Client: The target is a STAS/SEC14 domain-containing protein from Chloroflexota: MKSKWIEYKGKKIFYQDFSNNFFNDKAVIAELKEVQELILTQPENSTLVLSNFSNTEITSAVMPLLNESSKKTKSHIRKTAVVGVSGIKRTLGDLLSKITGQSLMYFNDENEAKDWLAQD

The starting minibinder is: SEDRDMLRRMRRNLKQQLRALRAGASPEELRRRAERYIDGADAIAAREGLSNDVYWILYVFKEALQAADIEFVEELIEIIDDLL

The two are predicted to dock like this:
Amino acid sequence: MKSKWIEYKGKKIFYQDFSNNFFNDKAVIAELKEVQELILTQPENSTLVLSNFSNTEITSAVMPLLNESSKKTKSHIRKTAVVGVSGIKRTLGDLLSKITGQSLMYFNDENEAKDWLAQD
Amino acid sequence: SEDRDMLRRMRRNLKQQLRALRAGASPEELRRRAERYIDGADAIAAREGLSNDVYWILYVFKEALQAADIEFVEELIEIIDDLL
């Protein structure tokens, strides 16, 4: 599993590393399953998540699985920051977070994402 | 293009769902409409090579239809309008 716990400014952040998979759906799906299983073991409303999709295409095979996983893990996650997503996907993500009341934010810069996660 | 045809279809279905929401349609009627629109869109997506962006919009389209939230539907229509 590429994903790992990191420490940043005294906060424990779960780094979901979906990066550099290009069009390899199997790698993304395998990582997602492991990440989901780990998050489900965490206490309610406890986990700070940084999700990185840099250099990874989110294909039609992956999108439904991401949504299903997000719904299953939502109650365990305190905040999610996302990097490596731009254009219309970021616009749609912002809409989803606004409407669902999720603490989910998109960033161009990984350090900005970590700073935001550490604020709480 | 196949992308634009799908976008126009989703926009049309979202507008229909919005009218039903505003008219106070029952949860069962809204669910039946959502299922029909989703099944139709999925059938096209299985046949057609759509761009990744349109597949993302299809994903959000399904969420909007299931959420029964007027603001969500309205904002998604505006996003699709900006693409057309």
């Amino acid at each position: 599993m590429k994903s790992k716990w990191i420490e940043y400014k005294g906060k424990k952040i779960f780094y979901q590393d979906f990066s550099n998979n290009f069009f390899n759906d199997k790698a993304v799906i395998a990582e997602l399953k492991e990440v989901q299983e780990l998050i489900l073991t965490q206490p309610e409303n406890s986990t700070l998540v940084l999700s990185n999709f840099s250099n990874t295409e989110i294909t039609s095979a992956v999108m439904p699985l991401l949504n299903e996983s997000s719904k299953k893990t939502k109650s365990h996650i305190r905040k999610t920051a996302v990097v490596g997503v731009s254009g219309i996907k970021r616009t749609l993500g912002d809409l989803l977070s606004k409407i669902t009341g999720q603490s989910l934010m998109y960033f161009n810069d990984e350090n900005e994402a970590k700073d935001w996660l550490a604020q709480d | 293009s196949e992308d634009r045809d799908m976008l126009r279809r989703m926009r049309r279905n979202l507008k229909q769902q919005l009218r039903a929401l505003r008219a106070g349609a029952s949860p069962e009627e809204l669910r039946r409409r959502a299922e029909r629109y989703i099944d139709g869109a999925d059938a096209i997506a299985a046949r057609e090579g759509l761009s990744n962006d349109v597949y993302w919009i299809l994903y959000v389209f399904k969420e909007a239809l299931q959420a029964a939230d007027i603001e969500f539907v309205e904002e998604l229509i505006e996003i699709i309008d900006d693409l057309l």

All structures and binding outcomes here are computed, not measured. What is the verdict on the binder mutation L83N?

Consultant: Neutral, by prediction. Leu83, in the binder's fourth helix, rests against target Ile88, which asparagine only grazes. That contact seems to matter little, and the starting design remains the current lead.

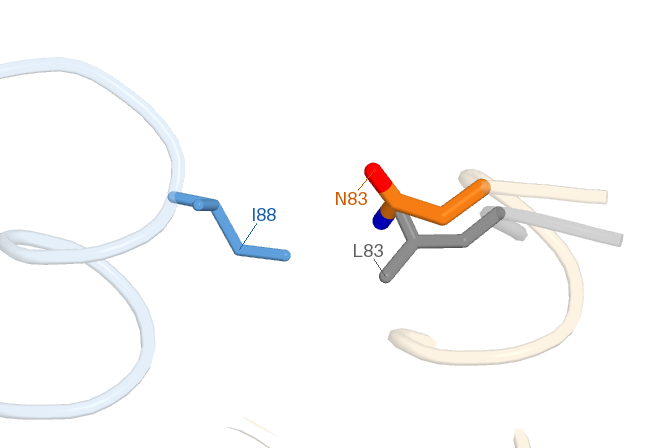
L83N beside target Ile88, with the old side chain gray, the new one orange and the target blue. Throughout, dashed lines are the polar contacts of just the one model drawn; only those that persist from model to model count as bonds in the text.

Client: How does M6F alter recognition of the target?

Consultant: Predicted recognition improves, making this the current lead. Neither side chain at this first-helix position keeps contact with the target, so the effect is presumably indirect. Binder Asn52 gains contacts with target Thr59 and the Ser60 backbone but loses a hydrogen bond to Lys89, while binder Val60 reaches target Leu95.

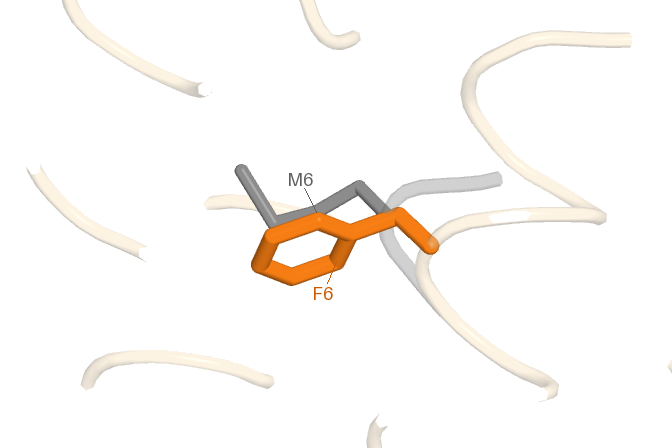
M6F, with no target residue close enough to show.

Client: Is Y55K/F72H tolerated without loss of affinity?

Consultant: Yes, modelled affinity even improves, and both mutations are kept. Binder Lys55, in helix 3, touches target Ser60 as tyrosine does, and His72, in helix 4, retains target Leu95, Lys98 and Ile99. Binder Ile79 also picks up target Leu95. Neither mutation can be credited alone.

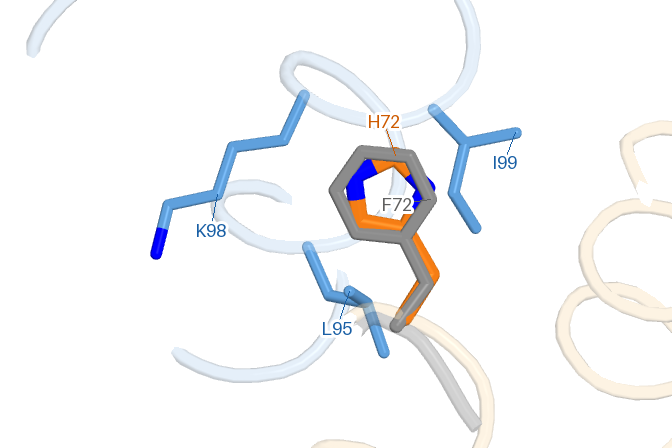
F72H with target Leu95, Lys98 and Ile99.

Client: Explain what E63W/H72L does to binding.

Consultant: It impairs predicted binding and is dropped. In helix 3, binder Glu63 forms a salt bridge with target Lys71, which tryptophan gives up while reaching Ile99 and Thr100. Binder Leu72 loses target Lys98. Extra hydrophobic contact may not repay the lost charge pair, though either mutation could be responsible.

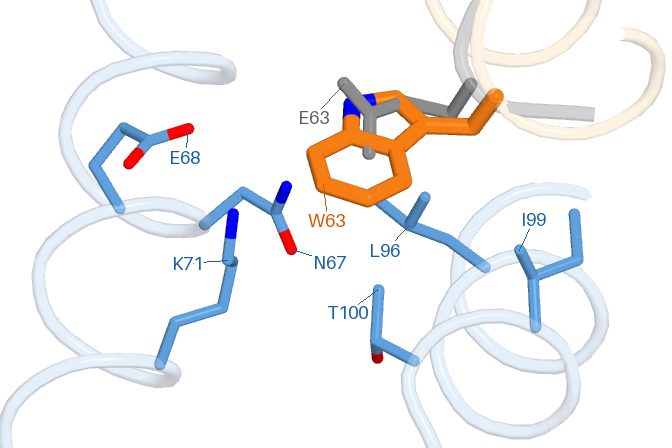
E63W with target Lys71, Leu96, Ile99 and Thr100.

Client: Does Y59W give better affinity than the current lead has?

Consultant: No, computed affinity is far poorer. Binder Tyr59, in helix 3, lies against target Met63, Pro64, Asn67 and Leu96 and hydrogen-bonds to Asn67. Tryptophan loses Pro64 and that bond, suggesting its larger ring fits badly. Tyrosine stays.

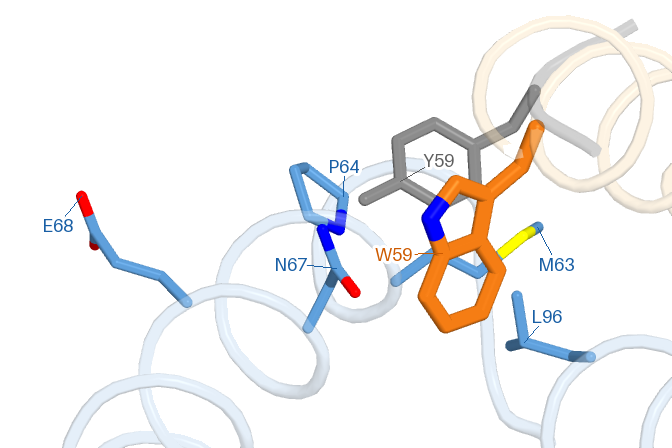
Y59W with target Met63, Pro64, Asn67 and Leu96.

Client: What is the verdict on N52D?

Consultant: Beneficial in the model, so it joins the current lead. In helix 3, binder Asn52 hydrogen-bonds to target Glu57 and the Ser60 backbone. Aspartate keeps the backbone bond, adds another to Ser60, and takes over the salt bridge to target Lys89 from binder Asp53. These gains apparently outweigh trading the Glu57 bond for a nearby like charge.

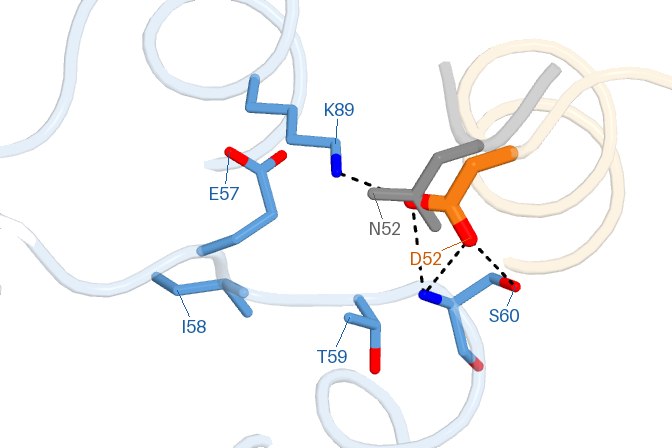
N52D with target Glu57, Thr59, Ser60 and Lys89.

Client: How does E75I/I79V change recognition?

Consultant: Recognition is predicted to worsen, so neither is kept. Both sit in helix 4. Replacing binder Glu75 removes a salt bridge to target Lys98, while shortening Ile79 exchanges target Thr91, Leu92 and Leu95 for Ile88 alone. Reduced packing is a plausible cause, but the two effects are not separated.

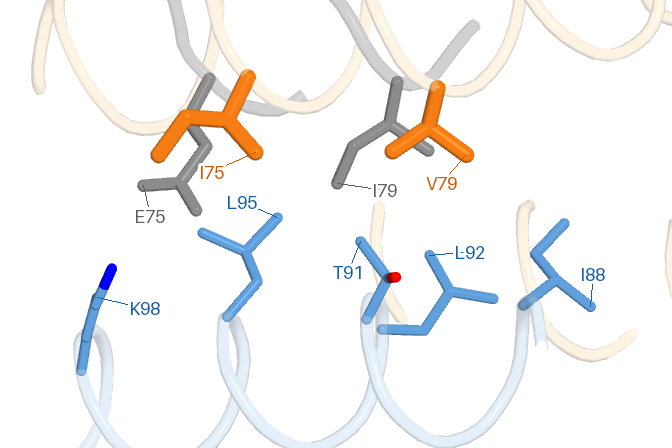
E75I/I79V with target Ile88, Thr91, Leu92, Leu95 and Lys98.

Client: Is Y59F tolerated without loss of affinity?

Consultant: Yes, expected affinity is about unchanged, and the current lead keeps tyrosine. Phenylalanine covers the same four target residues without the hydrogen bond to Asn67. The ring's fit therefore seems more important than its hydroxyl.

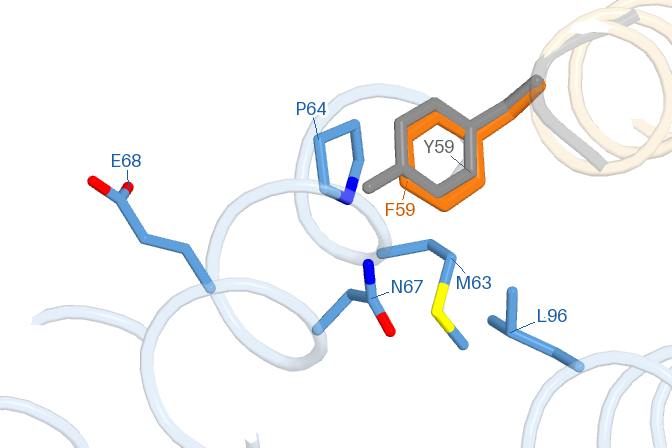
Y59F with target Met63, Pro64, Asn67 and Leu96.

Client: Explain what E75K does to binding.

Consultant: It leaves predicted binding about the same and is not adopted. Lysine still touches target Leu95, losing both the salt bridge to Lys98 and the like-charge pairing with Asp94. Those changes may cancel, or charge may matter little here.

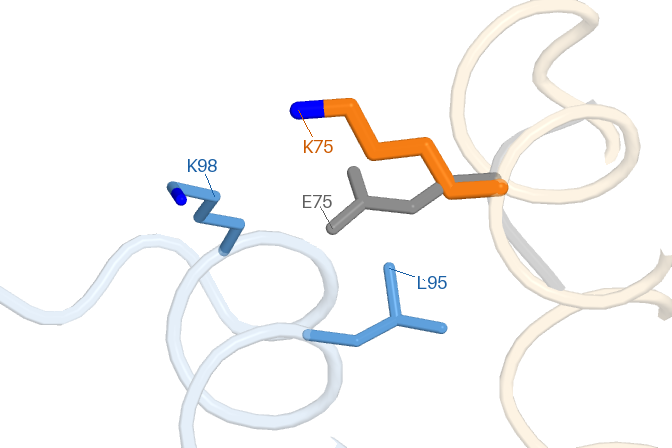
E75K with target Leu95 and Lys98.

Client: Does I57K/A67G give better affinity than the current lead has?

Consultant: No, modelled affinity is far poorer, and both are discarded. Binder Ile57 sits against target Leu92, which lysine hardly reaches, and glycine loses alanine's faint touch on target Ile99. Binder His72 also loses target Leu95 and Lys98. A charge in a hydrophobic spot and a flexible glycine could each unsettle helix 3.

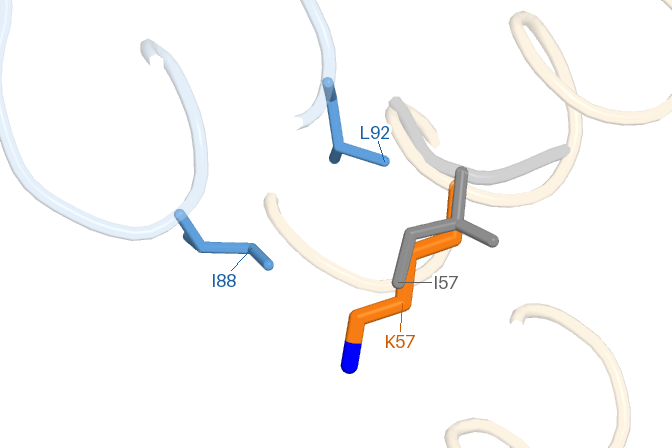
I57K with target Ile88 and Leu92.

Client: What is the verdict on D52F/Y59M?

Consultant: Strongly detrimental, by prediction, so the current lead stands. Binder Phe52 touches target Thr59 and Lys89 but cannot supply aspartate's hydrogen bonds or salt bridge. Binder Met59 loses target Pro64 and Leu96, and binder Trp56 loses its bond to the target's Ile58 backbone. The damage cannot be assigned to one mutation.

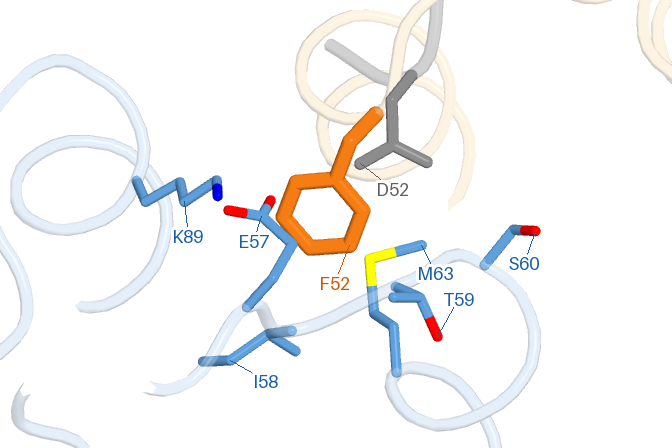
D52F with target Glu57, Thr59, Ser60 and Lys89.

Client: How does L76Y alter recognition?

Consultant: Computed recognition worsens greatly, so leucine stays. Either side chain touches target Leu95 from helix 4, but with tyrosine, binder Tyr59 loses target Leu96 and binder His72 loses target Lys98 and Ile99. Although binder Asp69 now reaches Ile99, the added bulk probably displaces neighbouring contacts.

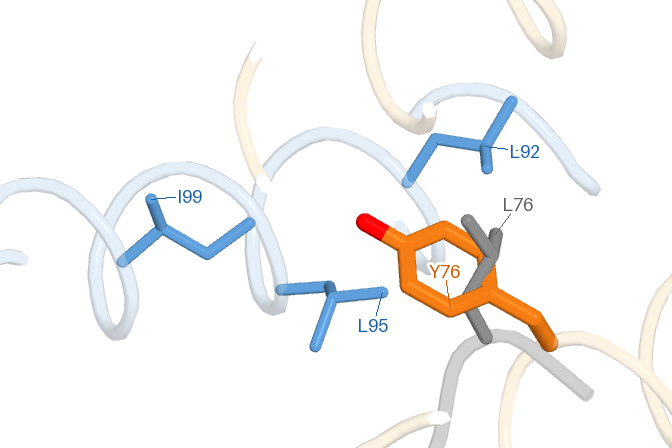
L76Y with target Leu92, Leu95 and Ile99.

Client: Is A67I tolerated without loss of affinity?

Consultant: Yes, with predicted affinity about level. Isoleucine settles against target Ile99, which alanine only brushes from helix 3. The fuller contact brings no evident benefit, so alanine stays.

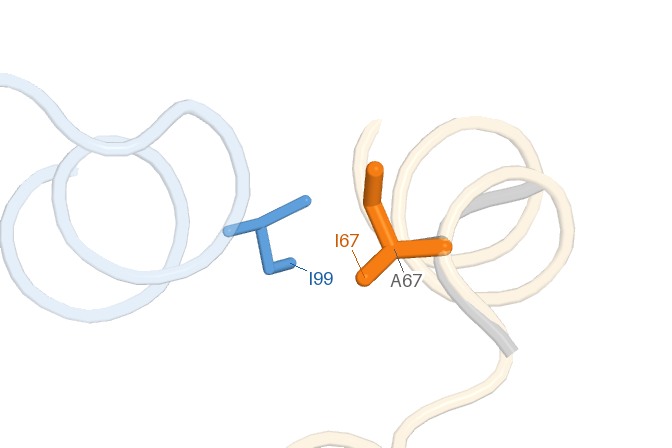
A67I with target Ile99.

Client: Explain what Q17F does to binding.

Consultant: It enhances modelled binding and enters the current lead. Neither glutamine nor phenylalanine at this first-helix position has lasting contact with the target, so the contacts do not explain the gain.

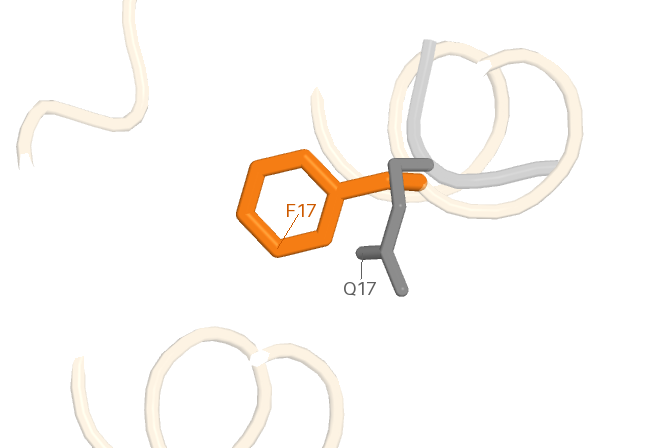
Q17F, with no target residue close enough to show.

Client: Does Y59K give better affinity than the current lead has?

Consultant: No, expected affinity is far poorer, and tyrosine is retained. Lysine touches target Ser60, Met63 and Pro64 but abandons Asn67 and Leu96. A flexible, charged chain seems a poor substitute for a ring on this largely hydrophobic patch.

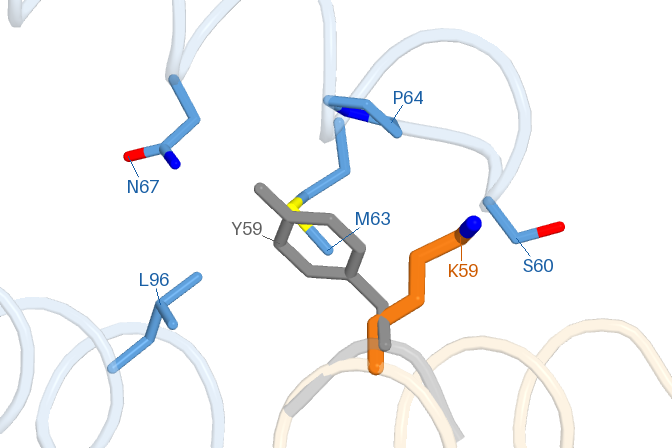
Y59K with target Ser60, Met63, Pro64, Asn67 and Leu96.

Client: What is the verdict on E63T/I79W?

Consultant: Strongly detrimental in the model, so neither is kept. Binder Thr63 gains target Ile99 but forfeits the Lys71 salt bridge, while binder Trp79 adds target Ile88. Binder Lys55 and His72 lose target Ser60 and Leu95, respectively. The missing charge, the added bulk or both could be responsible.

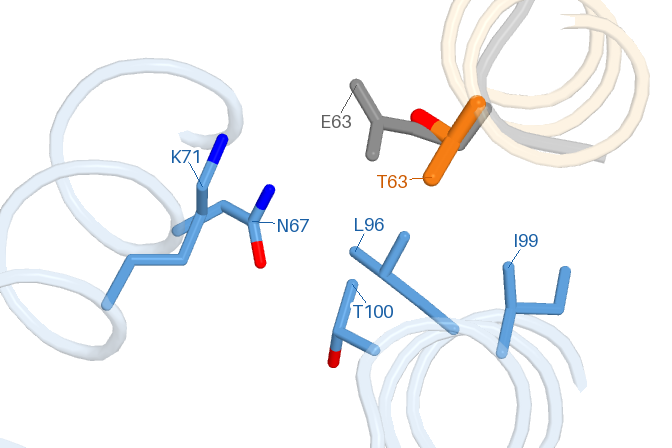
E63T with target Lys71, Leu96 and Ile99.

Client: How does A43G/L58F affect recognition?

Consultant: Predicted recognition is essentially unchanged, and the current lead stands. Binder positions 43, in helix 2, and 58, in helix 3, make no consistent target contact before or after, which fits that result.

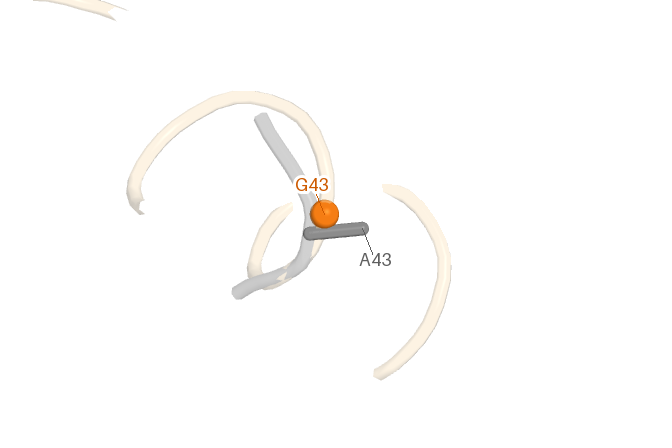
A43G, with no target residue close enough to show.

Client: Is W56D tolerated without loss of affinity?

Consultant: Yes, computed affinity is about equal, though tryptophan is kept. From helix 3, binder Trp56 touches target Ile58, Ser60, Met63, Lys89 and Leu92 and hydrogen-bonds to the Ile58 backbone. Aspartate loses Ile58 and Leu92 but forms a salt bridge with Lys89, which may compensate. Binder Val60 also gains target Leu96, while binder Tyr59 loses target Met63.

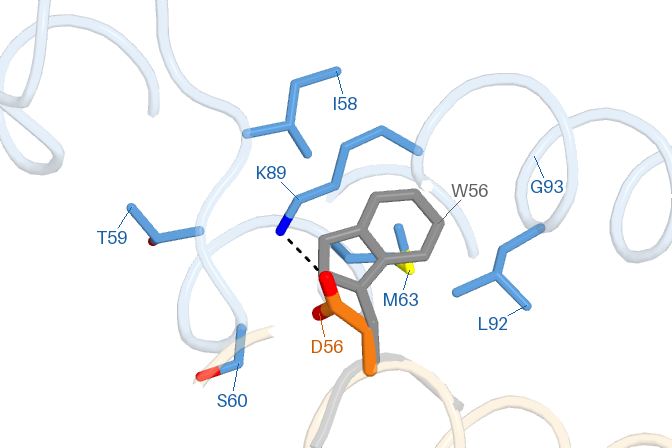
W56D with target Ile58, Ser60, Met63, Lys89 and Leu92.

Client: Which design is best overall?

Consultant: The one carrying M6F/Q17F/N52D/Y55K/F72H, which has a confidently modelled interface and is predicted to bind far better than the start: SEDRDFLRRMRRNLKQFLRALRAGASPEELRRRAERYIDGADAIAAREGLSDDVKWILYVFKEALQAADIEHVEELIEIIDDLL

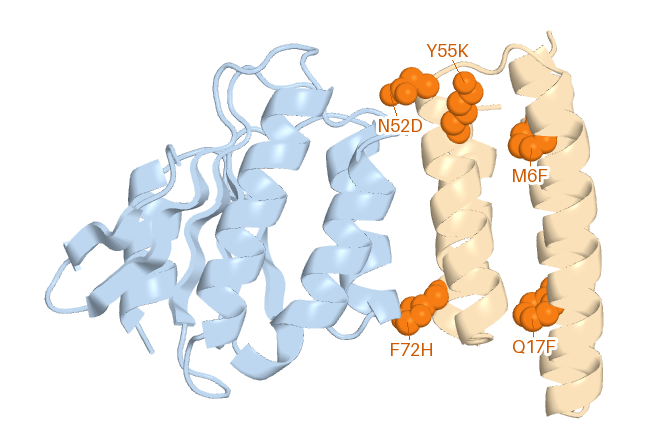
The final complex, with the target pale blue, the binder pale orange and the side chains that differ from the start as orange spheres.

Client: What does this target want from a binder?

Consultant: The predictions favor binder helices 3 and 4 covering the target's hydrophobic Met63, Leu92, Leu95, Leu96 and Ile99, with polar contacts alongside. The clearest preferences in the binder are aspartate at 52, facing target Ser60 and Lys89, a tyrosine or phenylalanine ring at 59, and leucine rather than tyrosine at 76.

Paired mutations suggest, less firmly, keeping Ile57 and Ile79 for packing, Glu63 for target Lys71, and Lys55 together with His72. Phenylalanines at binder positions 6 and 17 help without steady target contact, while positions 56, 67, 75 and 83 each accept a quite different side chain.

The predictions argue against tryptophan or lysine at 59 and against the variants that remove the acid at 52 or 63. Adding hydrophobic bulk at the interface is no dependable route to better predicted binding.